# Fitting a Nanobody to a Heme-Binding Protein

A surface that mixes charged and nonpolar side chains poses a double problem: a binder must shield the nonpolar groups from water without stranding the charged ones. The site on this heme-binding protein from Pseudomonadota was such a surface, largely helical, with tryptophan, leucine and alanine among acidic and basic residues.

Target sequence: MSLELASKAVDGAIKDCRKKGYSVAVAVVDRGGNVTALLRDRFAGPHTIETAIRKAWTANSFRQSTAVLAGMLKEGRIPDQVQHNPGALLVGGGLVITAQGETLGGIGVSGAPPGSSERDSIDGACAEAGLAAIWEDLELAE

Starting nanobody: DVQLQESGGGLVQAGGSLRLSCAASGSILSLVMVGWWRQAPGKEREFVARIDNDGDITLADSVKGRFTISIDSAENTLALQMNRLKPEDTAVYYCFAFKSQAYWGQGTQVTVSS

Folding the sequences together gives this model.
């Protein structure tokens, strides 16, 4: 995934969260877990930077949304010790970036309030909007 | 994963109407966007219509005023009403959904005869 698409995804996620009234940080990581793009909106707390990166990393590494992982943790379907990995954060707001059946990386959003449950994440909805901004370019890439 | 199943394709005379339907395996209202694309023989797949999760509808210029896209939340289906059909509308029509990634149906053939 190019820098240009990663930048467009982070911008799309920030704009969606602004529309909802929230200031967030957004990170995209590549398949290796390296940050490709990061933006923090003006009023997002400084903690949101590291949180967004960890959500993106977790989604990429586990190949699953962090909201689903949070639910699995609460249900006892994965061991609590998974959270001891210093890069992991099993909190909603991280999504896998997938195109044509291939995992390309992860996106993470931090700074919106919690939703109604672990599986209902406002940060996750903003991350979805970021991916929606680039899906055609990803799906139709040569 | 989202599974999509189209129905309602067939043969119709020019000027006629046809209604396509697409069933989804999960709640259609939980998707970020849903829509229709089509592919005519020897051409690239092209956009027809979509609904975003805010309810915003976008139609391709070639079908504006003739096609209507809608969601039936009670039946959990996406519909495409196609009126005043032309031979140029002949294509395989694909149901499309987006949530985290793109999902496609298998397609349904629409053939418009002169």
């Amino acid at each position: 995934m190019s820098l240009e698409l990663a930048s467009k995804a982070v911008d799309g996620a920030i704009k969606d969260c602004r529309k909802k009234g929230y200031s967030v940080a957004v990170a995209v990581v590549d398949r290796g877990g390296n940050v490709t793009a990061l933006l923090r909106d003006r009023f997002a707390g400084p903690h949101t930077i590291e949180t967004a990166i960890r959500k993106a990393w977790t989604a990429n590494s586990f190949r699953q949304s962090t909201a689903v992982l949070a639910g699995m943790l609460k249900e006892g379907r994965i061991p609590d010790q998974v959270q001891h990995n210093p890069g992991a954060l099993l909190v909603g707001g991280g999504l896998v970036i997938t195109a044509q059946g291939e995992t390309l990386g992860g996106i993470g959003v931090s700074g919106a309030p919690p939703g109604s449950s672990e599986r209902d994440s406002i940060d996750g909805a903003c991350a979805e909007a970021g991916l929606a901004a680039i899906w055609e370019d990803l799906e139709l890439a040569e | 994963d989202v599974q999509l199943q189209e129905s309602g394709g067939g043969l119709v005379q020019a000027g006629g109407s046809l209604r396509l339907s697409c069933a989804a395996s999960g709640s259609i209202l939980s998707l970020v966007m849903v829509g229709w694309w089509r592919q005519a023989p020897g051409k690239e797949r092209e956009f027809v219509a979509r609904i975003d999760n805010d309810g915003d509808i976008t139609l391709a210029d070639s079908v504006k005023g003739r096609f209507t896209i809608s969601i039936d939340s009670a039946e959990n289906t996406l519909a495409l009403q196609m009126n005043r059909l032309k031979p140029e509308d002949t294509a395989v029509y694909y149901c499309f959904a987006f949530k985290s990634q793109a999902y496609w149906g298998q397609g349904t053939q629409v053939t418009v005869s002169s």

Residues are numbered sequentially along each chain, not by an antibody convention. All structures and changes in binding were computed, not measured. Each variant was compared with the template, the best design so far, and its replacements were kept only if it became the new template.

## 1. Positions 98 and 101

In the binder's CDR3 loop, phenylalanine 98 was changed to tyrosine and glutamine 101 to serine. Phe98 had rested against target Leu131, Ala132 and Trp135, and Gln101 against target Thr98. Predicted affinity fell far below the template's. No reliable complex emerged, and either the added hydroxyl or the shortened side chain could have been responsible.

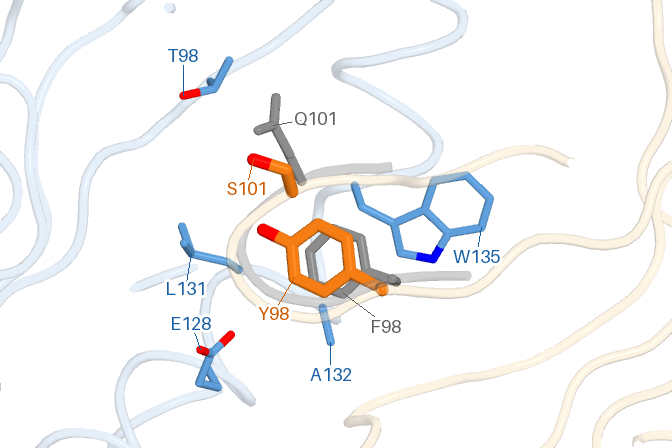
Phenylalanine 98 to tyrosine and glutamine 101 to serine, with old side chains gray, new ones orange, and target residues, including Thr98, Leu131 and Trp135, blue. Each close-up shows one of several predicted models, with close polar atoms joined by dashes; the description keeps to bonds found in a majority of the models.

## 2. Position 32

Valine 32 in CDR1, which lay against target Glu128, was changed to leucine. What followed was a severe impairment of predicted binding. The nanobody could not be placed with confidence; perhaps the longer side chain crowded the target helix.

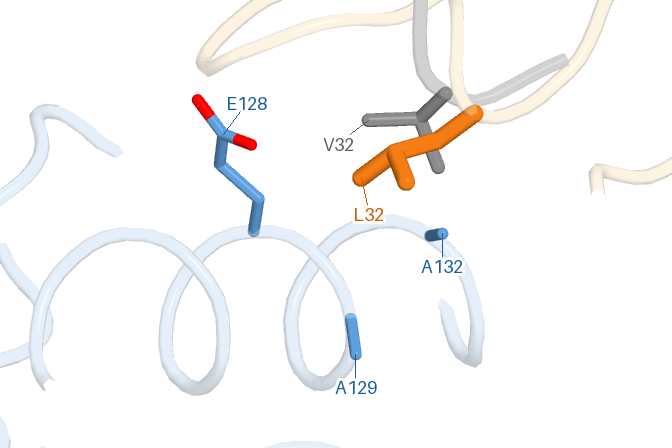
Valine 32 to leucine, near target Glu128, Ala129 and Ala132.

## 3. Positions 96 and 98

Phenylalanines 96 and 98 in CDR3, both touching target Trp135, were each changed to tyrosine. The computed result was that binding deteriorated sharply, leaving no dependable structure. Burying hydroxyls without partners is costly, a possible explanation that could apply to either replacement.

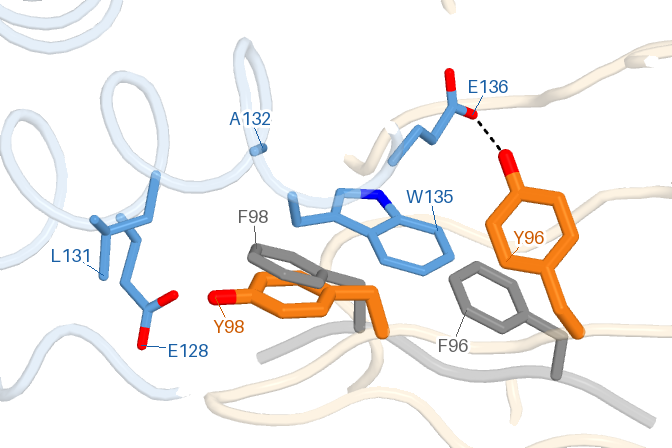
Phenylalanines 96 and 98 to tyrosine, near target Leu131, Ala132, Trp135 and Glu136.

## 4. Position 98

Phenylalanine 98 was changed to histidine, altering the ring that covered target Leu131, Ala132 and Trp135. In this binder, the replacement greatly reduced predicted binding. The docking was uncertain, but a smaller, polar ring probably suited this nonpolar patch poorly.

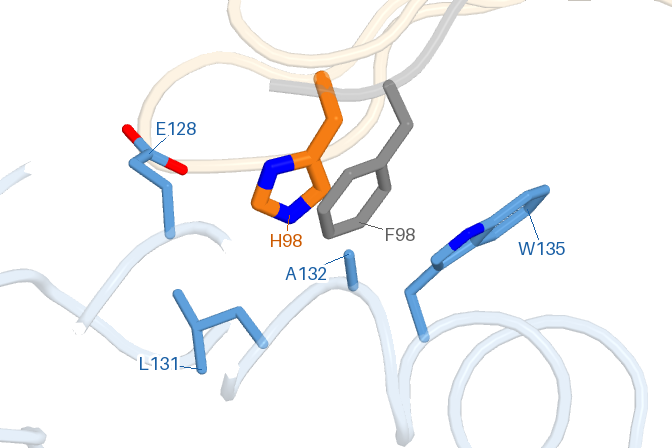
Phenylalanine 98 to histidine, near target Leu131, Ala132 and Trp135.

## 5. Positions 32 and 98

Valine 32, beside target Glu128, and phenylalanine 98, on the nonpolar patch, were both changed to tyrosine. Set against the template, this variant was a much weaker predicted binder, with no credible arrangement on the target. Extra bulk at 32 and polarity at 98 were both plausible causes.

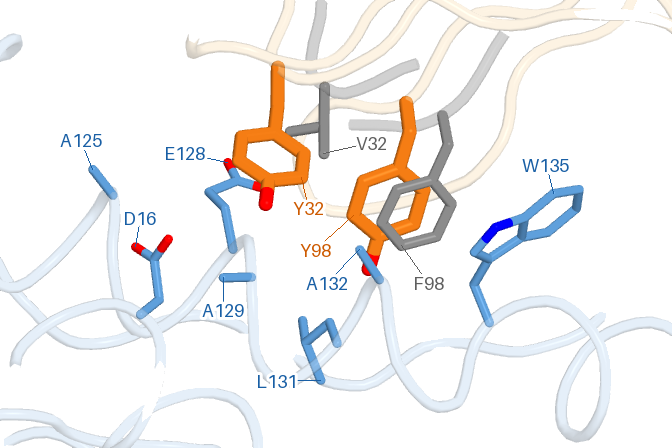
Valine 32 and phenylalanine 98 to tyrosine, near target Glu128, Ala132 and Trp135.

## 6. Position 98

Phenylalanine 98, the partner of target Leu131, Ala132 and Trp135, was changed to isoleucine. Computed affinity declined steeply, and no trustworthy complex formed. Because isoleucine is also nonpolar, the result suggested that the flat ring's shape and reach mattered too.

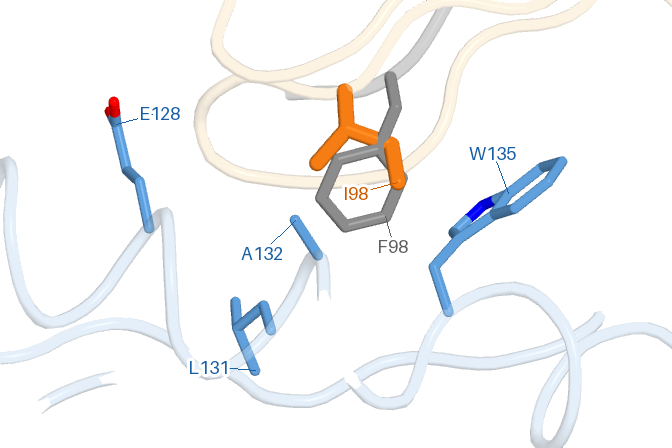
Phenylalanine 98 to isoleucine, near target Leu131, Ala132 and Trp135.

## 7. Position 100

Serine 100 in CDR3 was changed to glycine. It had hydrogen-bonded to target Glu128 through both backbone and side chain. The consequence for predicted binding was a large impairment, with no convincing placement. Losing the hydroxyl presumably removed an anchor, and glycine may also have loosened the loop.

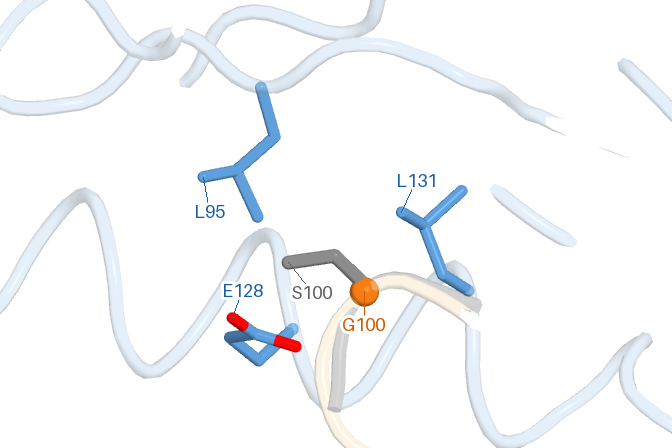
Serine 100 to glycine, near target Leu95, Glu128 and Leu131.

## 8. Positions 33 and 96

Methionine 33 in CDR1 was changed to glutamate and phenylalanine 96 in CDR3 to leucine. Both had pressed against target Trp135. Here predicted binding improved greatly, and the variant became the template.

Leu96 still touched Trp135, and framework Trp104 gained packing against target Glu139. Glu33, however, sat near the like charge of target Glu136, so the contacts did not readily explain the gain. The smaller leucine may have let the surfaces settle together, but neither replacement was tested alone.

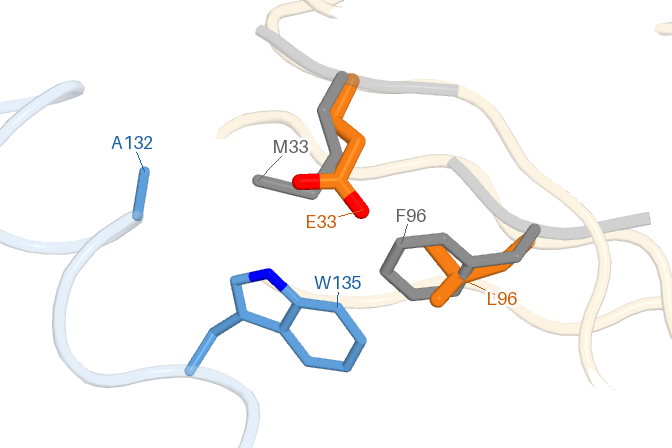
Methionine 33 to glutamate and phenylalanine 96 to leucine, near target Ala132 and Trp135.

## 9. Position 100

Serine 100, still doubly hydrogen-bonded to target Glu128, was changed to glycine in the new template. The replacement was predicted to reduce binding greatly. Gly100 kept the backbone bond, but the side-chain bond vanished, as did the packing of binder Trp104 on target Glu139. The backbone bond alone was apparently insufficient.

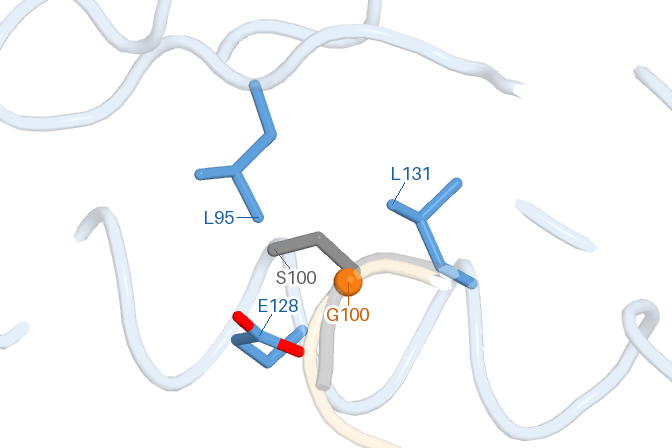
Serine 100 to glycine, beside target Glu128 and Leu131.

## 10. Positions 54 and 100

Aspartate 54 in CDR2 was changed to glycine and serine 100 to aspartate. Asp54, originally salt-bridged to target Lys19, only grazed it in this template; Ser100 held target Glu128. The variant was a far weaker predicted binder and could not be docked reliably. Repulsion between Asp100 and Glu128 was plausible, although Gly54 may have contributed.

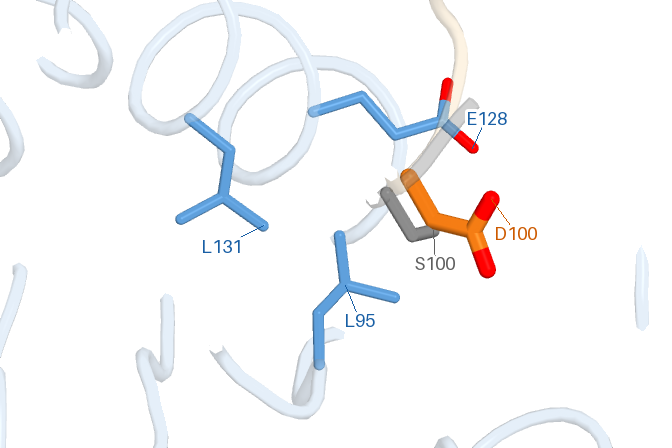
Serine 100 to aspartate, near target Leu95, Glu128 and Leu131.

## 11. Positions 54 and 100

Aspartate 54, at the fringe of target Lys19, was changed to isoleucine, and serine 100, bonded to target Glu128, to alanine. Predicted affinity dropped far below the template's, with no secure binding geometry. Alanine lacks serine's hydroxyl, which fitted the earlier losses, but its effect was inseparable from that of Ile54.

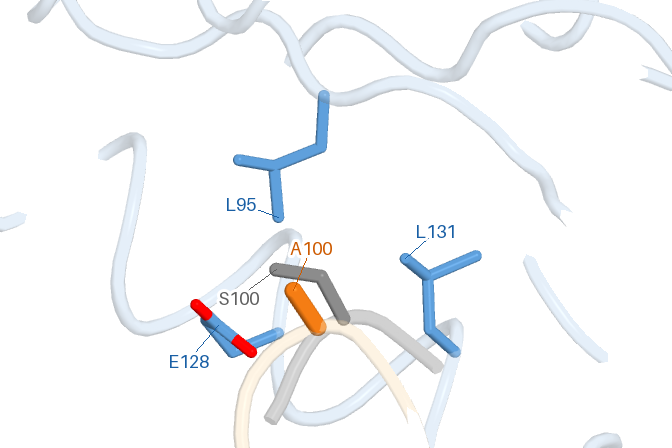
Serine 100 to alanine, near target Leu95, Glu128 and Leu131.

## 12. Position 54

Aspartate 54, in marginal contact with target Lys19, was changed to tyrosine. What followed was an enhancement of predicted binding, and this variant became the template.

Tyr54 lay against target Asp16 and Lys19 and hydrogen-bonded to target Asp16 and Lys20. Binder Asp56 gained a salt bridge to Lys19, while binder Trp104 lost its hydrogen bond and packing with target Glu139. Tyrosine probably suited this charged patch because its ring can cover side-chain carbons while its hydroxyl both donates and accepts hydrogen bonds.

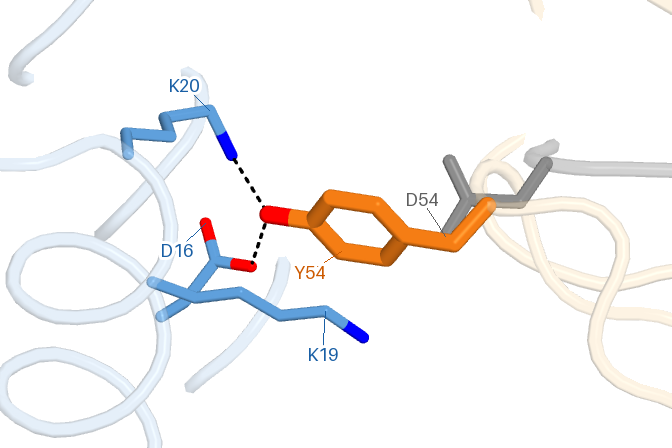
Aspartate 54 to tyrosine, near target Asp16, Lys19 and Lys20.

## 13. Position 54

Tyrosine 54 was changed to phenylalanine, removing the hydroxyl associated with its bonds to target Asp16 and Lys20. In the prediction, binding deteriorated markedly.

The ring still touched target Asp16 and Lys19, but both hydrogen bonds disappeared. Binder Ser100 also lost its bonds to target Glu128, and binder Ala102 its contact with target Glu139. New contacts, a hydrogen bond from binder Asn53 to Asp16 and packing of binder Lys99 on Glu128, did not compensate. The hydroxyl thus seemed to help position the whole nanobody.

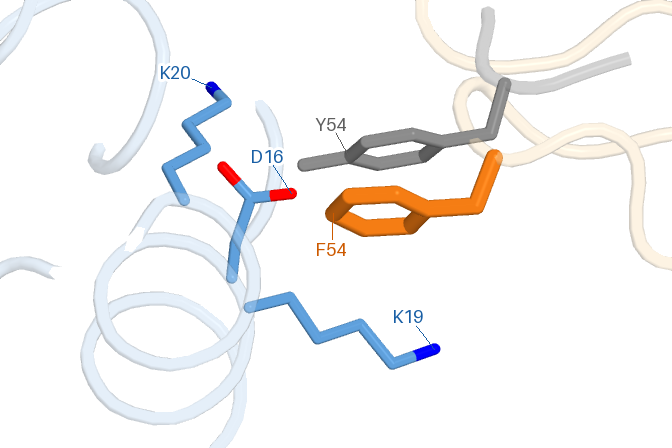
Tyrosine 54 to phenylalanine, near target Asp16, Lys19 and Lys20.

## 14. Positions 98 and 99

In CDR3, phenylalanine 98 was changed to tryptophan and lysine 99 to methionine. Phe98 had covered the nonpolar patch, whereas Lys99 only brushed target Glu128. Together the replacements greatly reduced computed binding and left the complex undefined. The larger ring may not have fitted, or the lost positive charge may have mattered near this acidic surface.

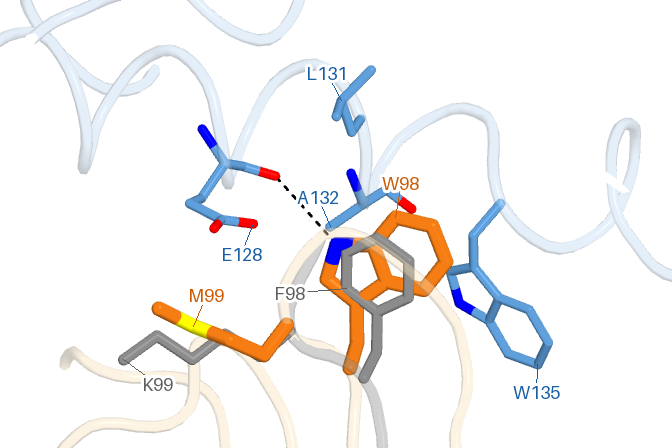
Phenylalanine 98 to tryptophan and lysine 99 to methionine, near target Glu128, Leu131 and Trp135.

## 15. Position 54

Tyrosine 54, which engaged target Asp16, Lys19 and Lys20, was changed to valine. Against the template, the variant was predicted to bind much more weakly. No dependable structure resulted, but valine presumably offered neither the reach nor the hydrogen bonding that this patch favored.

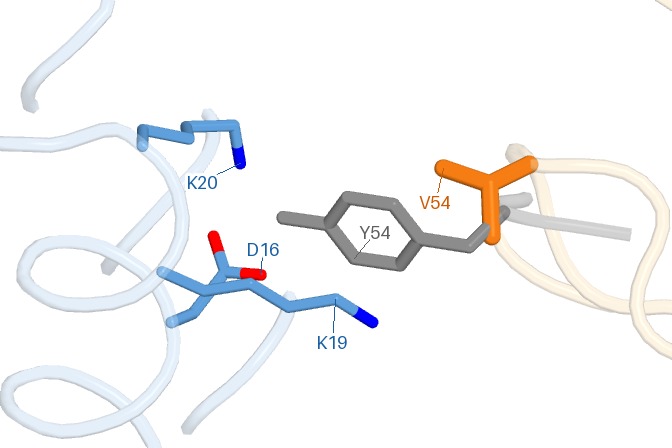
Tyrosine 54 to valine, near target Asp16, Lys19 and Lys20.

## 16. Positions 54 and 102

Tyrosine 54, on the charged patch, was changed back to aspartate, and alanine 102 in CDR3, against target Trp135 and Glu139, to glycine. Predicted affinity showed a large decline.

Asp54 packed against and salt-bridged target Lys19, but lay near the like charge of target Asp16. Gly102 scarcely reached Trp135, which also lost contact with framework Trp37 while gaining a hydrogen bond with binder Glu33. Both patches were disturbed, so either replacement could have contributed.

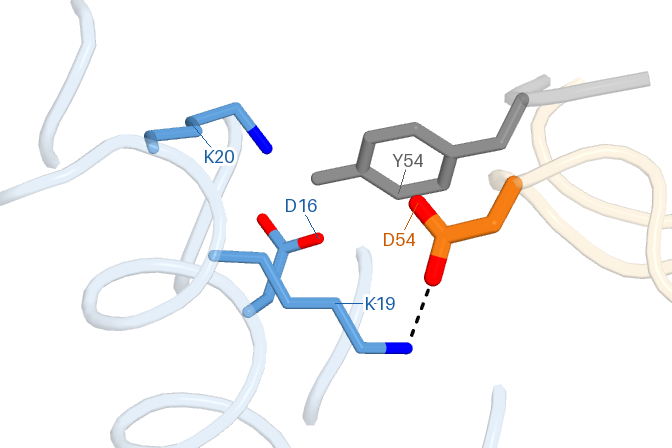
Tyrosine 54 to aspartate, near target Asp16, Lys19 and Lys20.

## 17. Position 56

Aspartate 56 in CDR2, salt-bridged to target Lys19, was changed to phenylalanine. The predicted effect was a severe impairment of binding, with no reliable placement. The likely cause was the loss of a complementary charge, though the ring's bulk may have added to it.

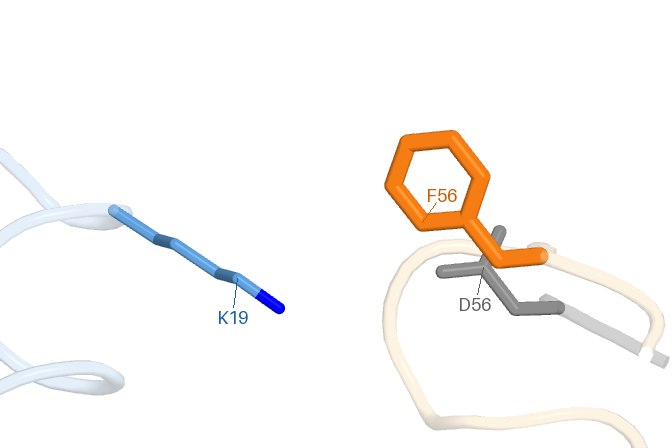
Aspartate 56 to phenylalanine, near target Lys19.

## What the target favors

The best design was variant 12, carrying methionine 33 to glutamate, aspartate 54 to tyrosine and phenylalanine 96 to leucine. It was predicted to bind far better than the starting nanobody, although its modelled interface was only moderately confident.

Final sequence: DVQLQESGGGLVQAGGSLRLSCAASGSILSLVEVGWWRQAPGKEREFVARIDNYGDITLADSVKGRFTISIDSAENTLALQMNRLKPEDTAVYYCLAFKSQAYWGQGTQVTVSS

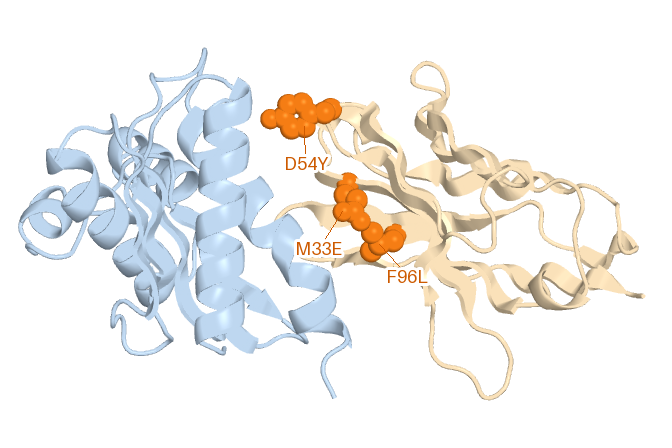
The final complex, with the target pale blue, the binder pale orange and the side chains that differ from the start as orange spheres.

The predictions favored a snug, nonpolar setting for target Trp135, supplied by binder Trp37, Leu96, Phe98, Ala102 and Trp104. Phenylalanine at 98, which also covered target Leu131 and Ala132, outperformed histidine and isoleucine; tyrosine and tryptophan fared poorly but were tested only alongside other replacements. Leu96 and Glu33 were favored as a pair, despite the nearness of Glu33 to target Glu136, which formed a salt bridge with binder Arg50.

Around this core, the predictions favored specific polar partners: serine at 100 for target Glu128, tyrosine at 54 for target Asp16 and Lys20, and aspartate at 56 for target Lys19. They argued against enlarging binder Val32, removing the hydroxyl at 54 or 100, or exchanging the charge at 56 for a nonpolar ring.